The target is a DUF3892 domain-containing protein from Aquabacterium sp.

Target sequence: MSSYLVTEVSWSTHKSRVERIKWAPIAAPINGTVFDGELQVADVNDALAALARGDDVYARRYVDDPQVTPTRLRRVVNKQGHEVLESAEPSHPLTDLPEF

Starting minibinder sequence: SDYKNLSKKQVEKLLEEFLNIIKEAKSPEELKREFFRFLRRLEKRGLLINMARNYKELLKKAGSERMLYSIAREFENDLRWIIEKKQ

In silico complex, binder last:
Amino acid sequence: MSSYLVTEVSWSTHKSRVERIKWAPIAAPINGTVFDGELQVADVNDALAALARGDDVYARRYVDDPQVTPTRLRRVVNKQGHEVLESAEPSHPLTDLPEF
Amino acid sequence: SDYKNLSKKQVEKLLEEFLNIIKEAKSPEELKREFFRFLRRLEKRGLLINMARNYKELLKKAGSERMLYSIAREFENDLRWIIEKKQ
Repeated sequence: MSSYLVTEVSWSTHKSRVERIKWAPIAAPINGTVFDGELQVADVNDALAALARGDDVYARRYVDDPQVTPTRLRRVVNKQGHEVLESAEPSHPLTDLPEF
Repeated sequence: SDYKNLSKKQVEKLLEEFLNIIKEAKSPEELKREFFRFLRRLEKRGLLINMARNYKELLKKAGSERMLYSIAREFENDLRWIIEKKQ
């Protein structure tokens, strides 16, 4: 089992779903987000596949709080039957992340 | 993981250097500049290369003081976590 941190997102043409991510593996998902690899641009399906195999995927929270933890992401099937990446915490949506 | 090749004392020294940058910065602009220079020095010295490169990318996207302070706090916490793991 691995953990990954998403730091930036790119949206589809109409901003209906996340299309690409910038992410890296991390050594510790709680109380530390120590990178265990270089940030890479990836298709959102790489994160969906990671979640499907039981890995954890998180989004960075850009708040000045020493006790903040990253936001868990989840795989959700939309009305069209397509898998999309979504925040597991409604108060911390993926729209909070910087865009690239 | 490039942190595994460093001793606890080496990482403690890096933390001390970073905390001094935070303490001495007189403005957010100075903090961002000195933080970026610190990360560049880490790369040059071959220390924590993935962290240094990744945090430079984060700083480039820091569009506000709040984001800058968050990134600095997280970098400090990462160094503290590494030190804790080497007990």

All structures and outcomes described here are computed, and none has been measured in the laboratory.

Trial 1 makes three swaps in the starting binder, Arg40Glu, Met51Gln and Ile71Leu, and computed binding goes up. Met51, on helix 3, only grazes target Val34, whereas Gln51 packs against target Val34 and Phe35 and hydrogen-bonds to the Phe35 backbone. On helix 4, Leu71 rests on target Arg60, where Ile71 lay against target Tyr62. Position 40, on helix 2, has no stable contact either way. Binder Arg53 also gains a salt bridge to target Glu38. The new backbone bond is a plausible contributor, although no swap is tested alone. All three are carried forward.

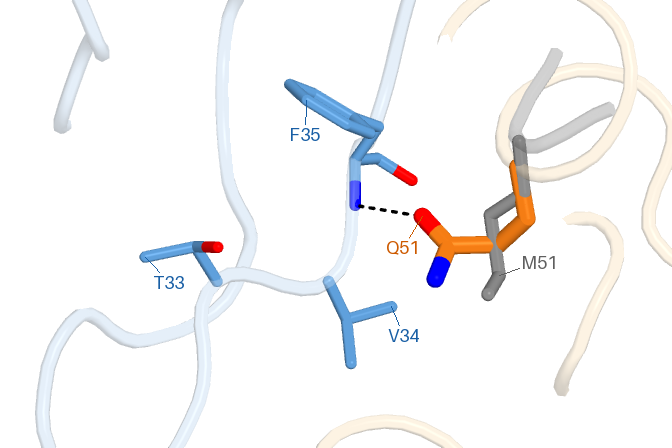
Met51Gln beside target Thr33, Val34 and Phe35, with the old side chain in gray, the new one in orange and target residues in blue. Here and below, any dashes link polar atoms that lie close in one sampled model; the text goes by what most predictions agree on, which may be fewer bonds.

Trial 2, with Gln51Leu, Glu57Asp and Ile82Met, scores far below the best design so far. Leu51 still meets target Phe35 but has no polar group to bond with its backbone, and both Leu51 and Met82 give up packing on target Val34. Asp57 pairs with target Lys22 while sitting near the like charge of target Glu8, and binder Arg53 loses its salt bridge. A looser hold on target Val34 and Phe35 may explain the drop, and the swaps are discarded.

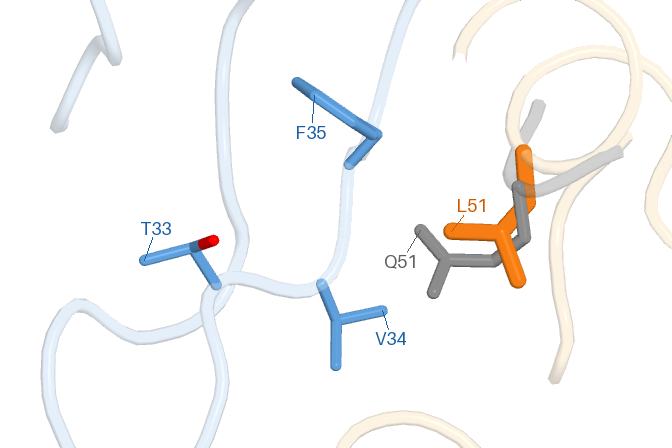
Gln51Leu next to target Thr33, Val34 and Phe35.

Trial 3 combines Lys61Glu and Arg66Thr, and the predicted effect is neutral. On helix 3, Lys61 forms a salt bridge with target Glu8; Glu61 faces that residue with a like charge but pairs with target Lys22, as binder Glu57 now does too. Thr66, on helix 4, packs on target Val63, which Arg66 only brushed. Gains and losses may cancel, and neither swap is kept.

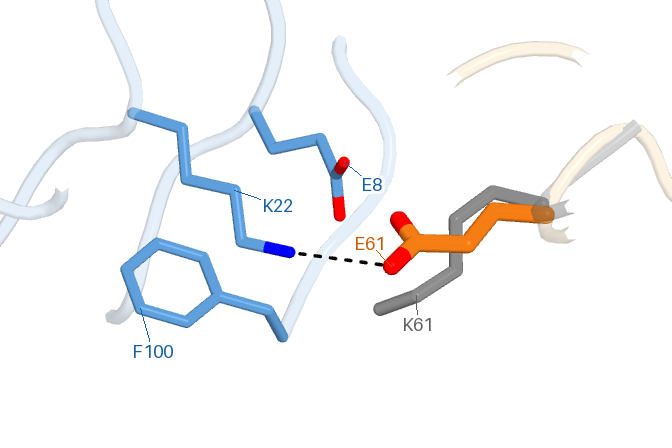
Lys61Glu with target Glu8, Lys22 and Phe100.

In trial 4, Leu58Phe and Glu74Leu are predicted to weaken binding greatly. Phe58, on helix 3, retains the leucine's contacts with target Thr7, Phe35 and Leu39 and also reaches target Arg60. Leu74, on helix 4, cannot make the glutamate's hydrogen bonds to the side chain and backbone of target Thr33. Binder Ser70 also loses its bonds to target Arg60, and binder Arg73 its salt bridge to target Asp64. Either the missing carboxylate or the bulkier ring could be unsettling helix 4, and both swaps are dropped.

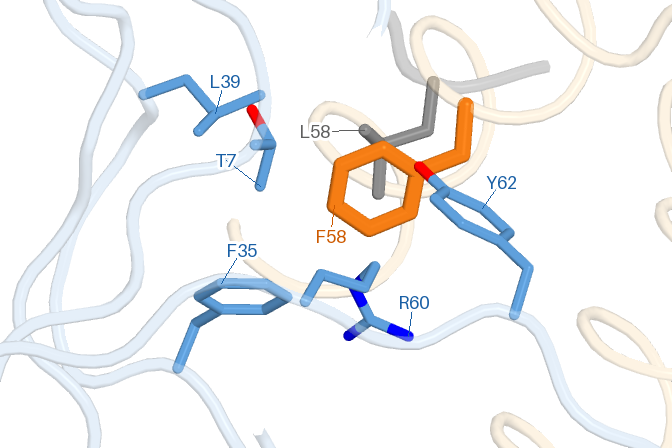
Leu58Phe among target Thr7, Phe35, Leu39, Arg60 and Tyr62.

Trial 5 introduces Asn54Arg, Leu71Lys and Arg73Met, and computed binding falls steeply. The variant cannot be placed reliably on the target, so only the former contacts offer clues. Asn54, on helix 3, fits against target Phe35, Glu38 and Leu39 and bonds to the backbone of target Gly37 and Leu39, a close fit that a long arginine may not reproduce. Lys71 would bring a positive charge toward target Arg60, and Met73 cannot form a salt bridge with target Asp64. None is retained.

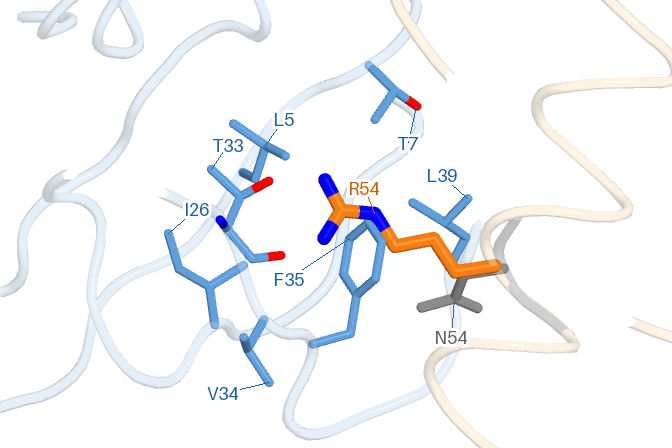
Asn54Arg, overlaid on the earlier design's pose, with target Thr33, Val34, Phe35 and Leu39 among the residues drawn.

Trial 6 pairs Tyr69Ser with Arg73Tyr on helix 4 and is predicted to be deleterious. Position 69 makes only glancing contact with target Asp64 as either residue. Tyr73 keeps the packing on target Pro66 but loses the arginine's packing and salt bridge with target Asp64. That lost charge pair is the likelier cause, and the best design so far stands.

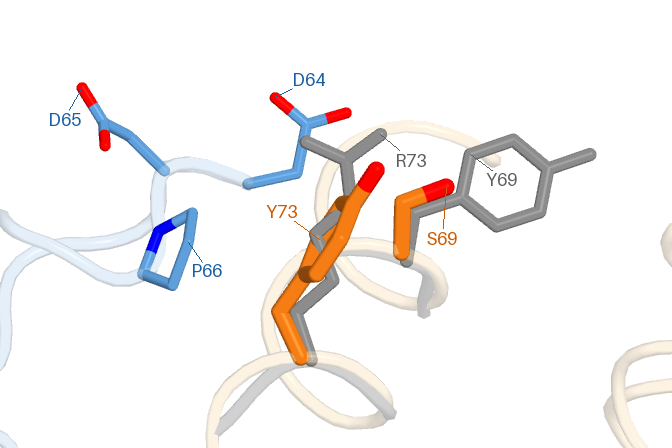
Arg73Tyr and Tyr69Ser alongside target Asp64, Asp65 and Pro66.

For Gln51Met, Leu58Gly and Met67Phe in trial 7, the predicted effect is strongly negative. Glycine has no side chain to fill the space among target Thr7, Phe35 and Leu39, and Met51 forfeits the bond to the target Phe35 backbone. Phe67, on helix 4, lies on target Tyr62 as the methionine did. Binder Arg53, Asn54 and Ser70 also lose contacts. The cost probably arises mainly on helix 3, and the swaps are set aside.

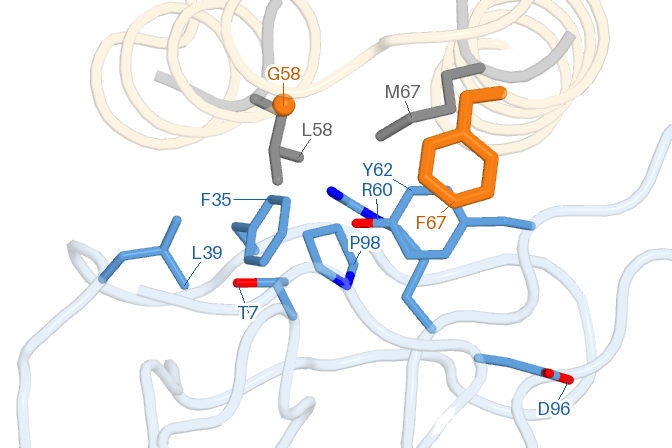
Leu58Gly and Met67Phe with target residues including Thr7, Phe35, Leu39 and Tyr62.

Trial 8, with Tyr55Ala and Glu74Arg, scores well below the best design so far. Ala55, on helix 3, is too short to keep the tyrosine's packing on target Phe35. Arg74 abandons target Thr33 and bonds to the backbone of target Pro66 and Val68, placing its charge close to target Arg60. The new bonds apparently do not offset the lost contacts and possible repulsion, so neither swap is adopted.

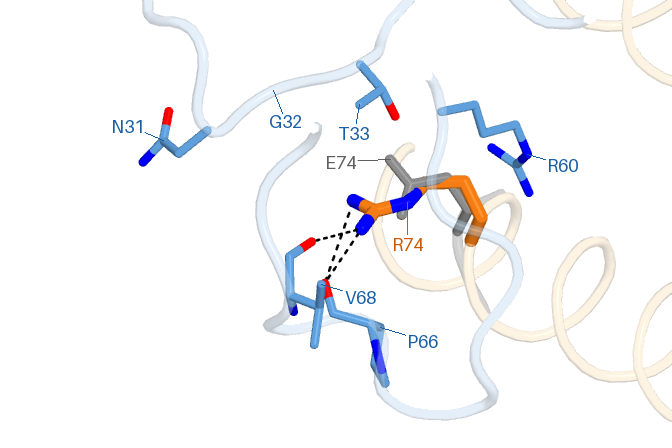
Glu74Arg with target Thr33, Arg60, Pro66, Val68 and their neighbors.

Trial 9 tests Leu58Lys and Asn77Asp, and computed binding goes down sharply. No dependable binding arrangement emerges. Lys58 would put a charge into the largely nonpolar site that leucine fills, which is usually costly. Asn77, on helix 4, only skims target Asn31 and Pro66, so its contacts say little about the effect of aspartate. Both swaps are discarded.

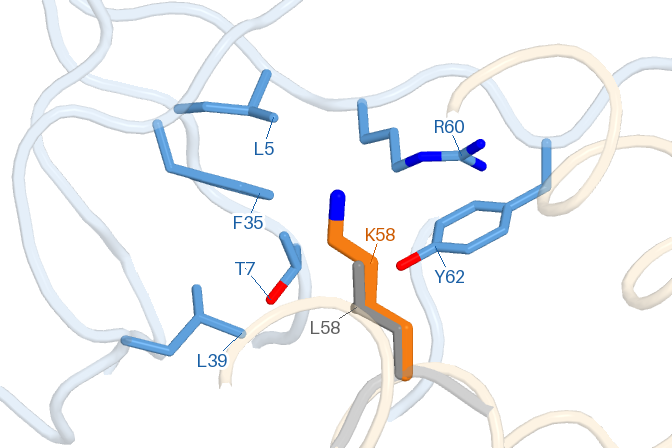
Leu58Lys, superimposed on the earlier design's pose, near target Thr7, Phe35, Leu39 and Arg60.

In trial 10, Glu57Leu and Asn77Glu are predicted to be highly deleterious. The position of the binder is again uncertain. Neither original residue makes more than light contact, Glu57 with target Leu39 and Asn77 with target Asn31 and Pro66, so lost contacts do not explain the result. This variant shares an acidic residue at 77 with the previous one, hinting that negative charge is unwelcome there. The swaps are not kept.

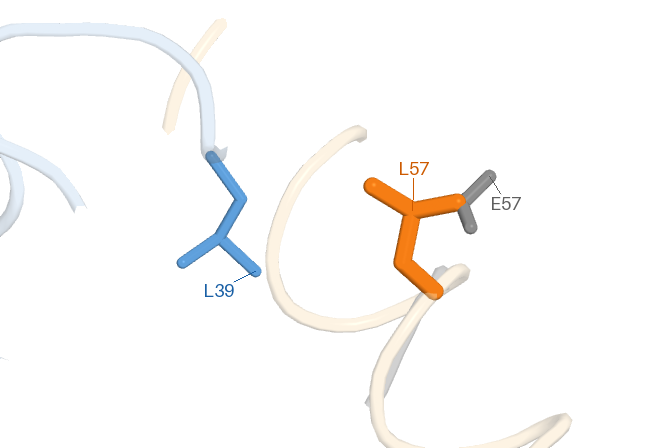
Glu57Leu beside target Leu39, with the variant placed on the earlier design's pose.

Trial 11 makes Asn77Lys and Glu84Ala, both on helix 4, and is predicted to strengthen binding. The longer Lys77 packs on target Asn31 and Gly32 and hydrogen-bonds to the backbone of target Pro66 and Val68, bridging two loop segments. A lysine amine can donate bonds to backbone carbonyls, whereas a carboxylate would be repelled by them, which fits the results with aspartate and glutamate. Position 84 has no lasting contact before or after, so Lys77 is the likelier source of the gain, though it is not isolated. Both swaps join the best design so far.

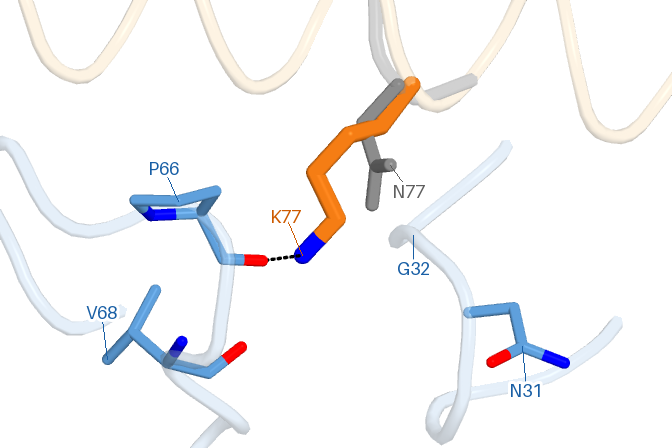
Asn77Lys with target Asn31, Gly32, Pro66 and Val68.

Trial 12 applies Leu58Ala and Arg66Met, and the predicted effect is large and negative. Ala58 loses the packing on target Thr7, Phe35 and Leu39. Arg66, which by now packs on target Val63 and bonds to the target Tyr62 backbone, gives way to a methionine with no stable contact. The binder shifts on the target, and its Gln51, Lys61 and Ser70 lose interactions. Since a variant with Thr66 was tolerated earlier, the loss of Leu58 is the more probable cause. Neither swap is retained.

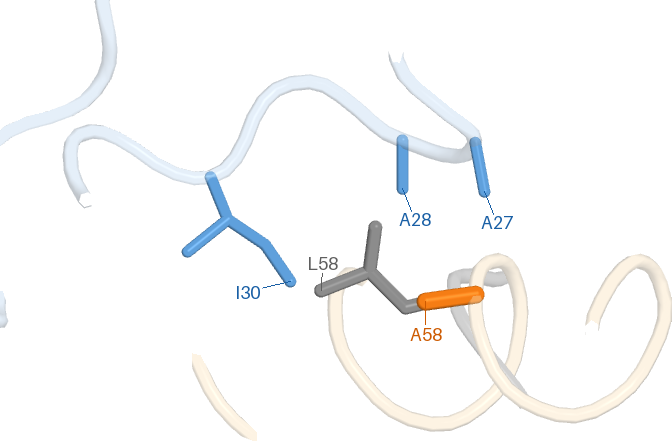
Leu58Ala with target Ala27, Ala28 and Ile30, the earlier binder overlaid on the variant's pose.

With Gln51Met and Glu74Leu in trial 13, computed binding drops far below that of the best design so far. The complex has no well-defined arrangement. The swaps remove the polar groups that bond to target Phe35 and Thr33, respectively, suggesting that nonpolar side chains of similar size cannot hold this loop in the same way. Both are dropped.

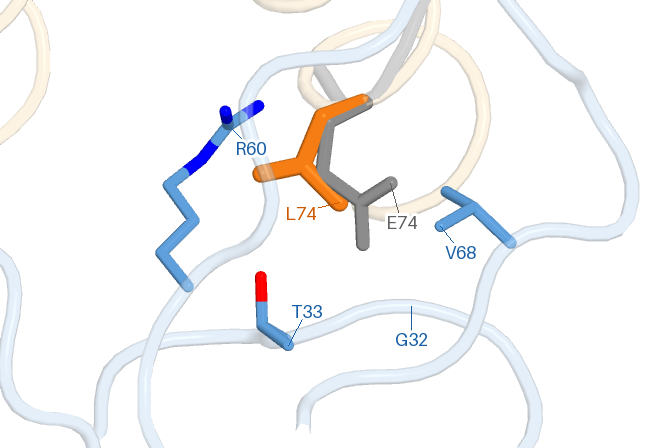
Glu74Leu, overlaid on the earlier design's pose, near target Gly32, Thr33, Arg60 and Val68.

Trial 14 combines Arg53Tyr, Lys61Trp and Glu74Ser and is predicted to weaken binding severely. The variant cannot be positioned with confidence. The aromatic residues cannot replace the salt bridges from Arg53 to target Glu38 and from Lys61 to target Glu8, and Ser74 is probably too short to reach target Thr33. Their separate costs are unknown, and none is carried forward.

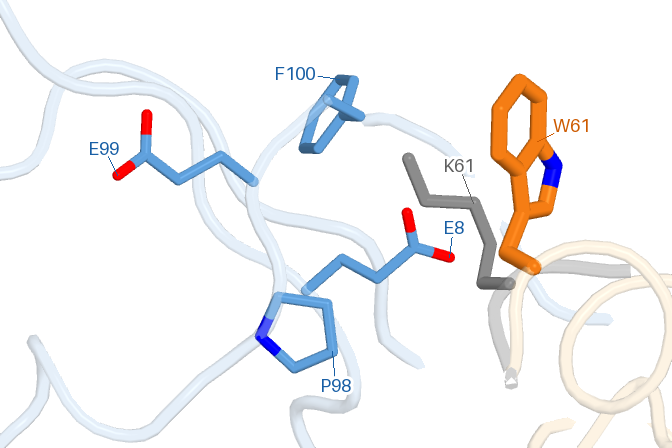
Lys61Trp, superimposed on the earlier design's pose, with target Glu8, Pro98, Glu99 and Phe100.

Trial 15, with Arg73His and Glu74Lys, scores below the best design so far. His73 hydrogen-bonds to target Asp64 but lacks the arginine's salt bridge and its packing along target Asp64, Asp65 and Pro66. Lys74 still bonds to the side chain of target Thr33 but not to its backbone, and binder Lys77 loses its bond to target Val68. These partial replacements appear insufficient, and the swaps are discarded.

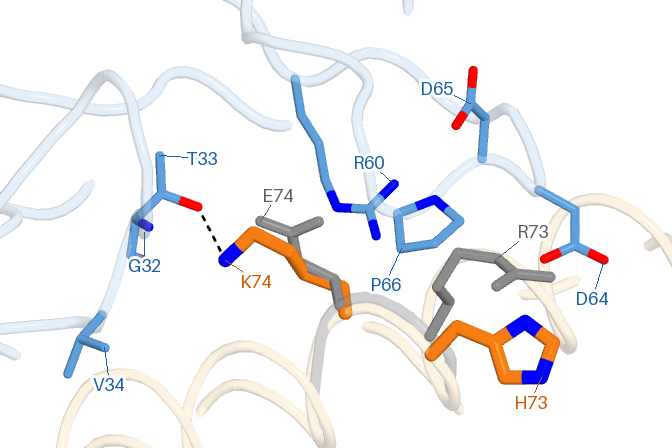
Glu74Lys and Arg73His with target residues including Thr33, Arg60, Asp64 and Pro66.

Trial 16 makes Leu71Ile and Asp78Leu on helix 4, and computed binding goes down. Ile71 has only slight contact with target Arg60. Leu78 preserves the packing on target Val34 but cannot make the aspartate's bond to the target Thr33 backbone. Binder Tyr55 picks up a bond to that backbone and Leu58 trades target Leu39 for Arg60, while binder Lys77 and Trp81 lose contacts with target Val68 and Ala27, respectively. The losses seem to outweigh the gains, and neither swap is kept.

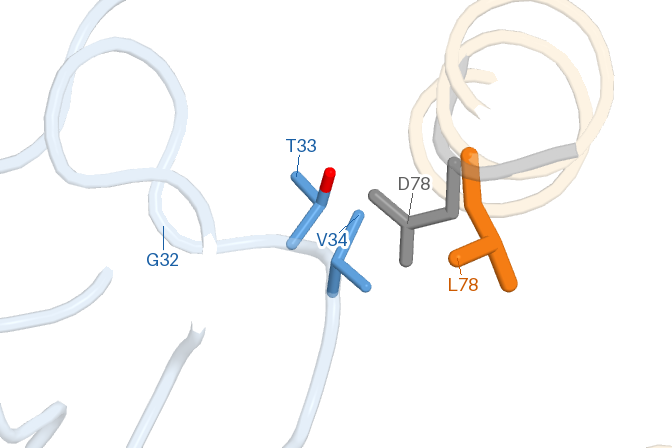
Asp78Leu beside target Gly32, Thr33 and Val34.

The best design overall comes from trial 11 and carries Arg40Glu, Met51Gln, Ile71Leu, Asn77Lys and Glu84Ala. It scores far above the starting design, and its interface is predicted with confidence.

Final sequence: SDYKNLSKKQVEKLLEEFLNIIKEAKSPEELKREFFRFLERLEKRGLLINQARNYKELLKKAGSERMLYSLAREFEKDLRWIIAKKQ

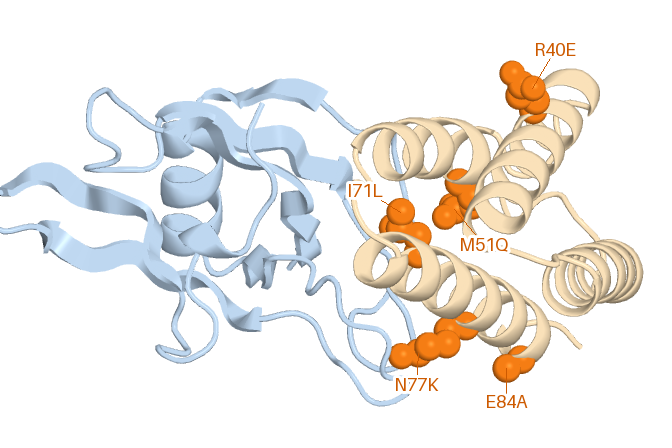
The final complex, with the target in pale blue, the binder in pale orange and side chains that differ from the start as orange spheres.

For this target, the predictions favor a binder whose helices 3 and 4 combine nonpolar packing with hydrogen bonds to exposed loop backbone, although each preference is inferred from swaps made in groups. On helix 3, they favor leucine at 58 against target Thr7, Phe35 and Leu39, tyrosine at 55 against target Phe35, and amides at 51 and 54 that bond to the backbone of target Phe35, Gly37 and Leu39. On helix 4, they favor acidic residues at 74 and 78 for target Thr33, arginine at 73 for target Asp64, lysine at 77 for the backbone of target Pro66 and Val68, and leucine at 71 against target Arg60. Binder Ser70 on target Arg60 and Val63, and Trp81 on target Ala27, Ala28 and Val34, also contribute to the modelled interface but were never varied. Binder positions 61 and 66 tolerate at least one joint change. The predictions argue against a smaller, aromatic or charged residue at 58, nonpolar residues at 51, 74 or 78, loss of the positive charge at 73, a positive charge at 74 and a negative charge at 77.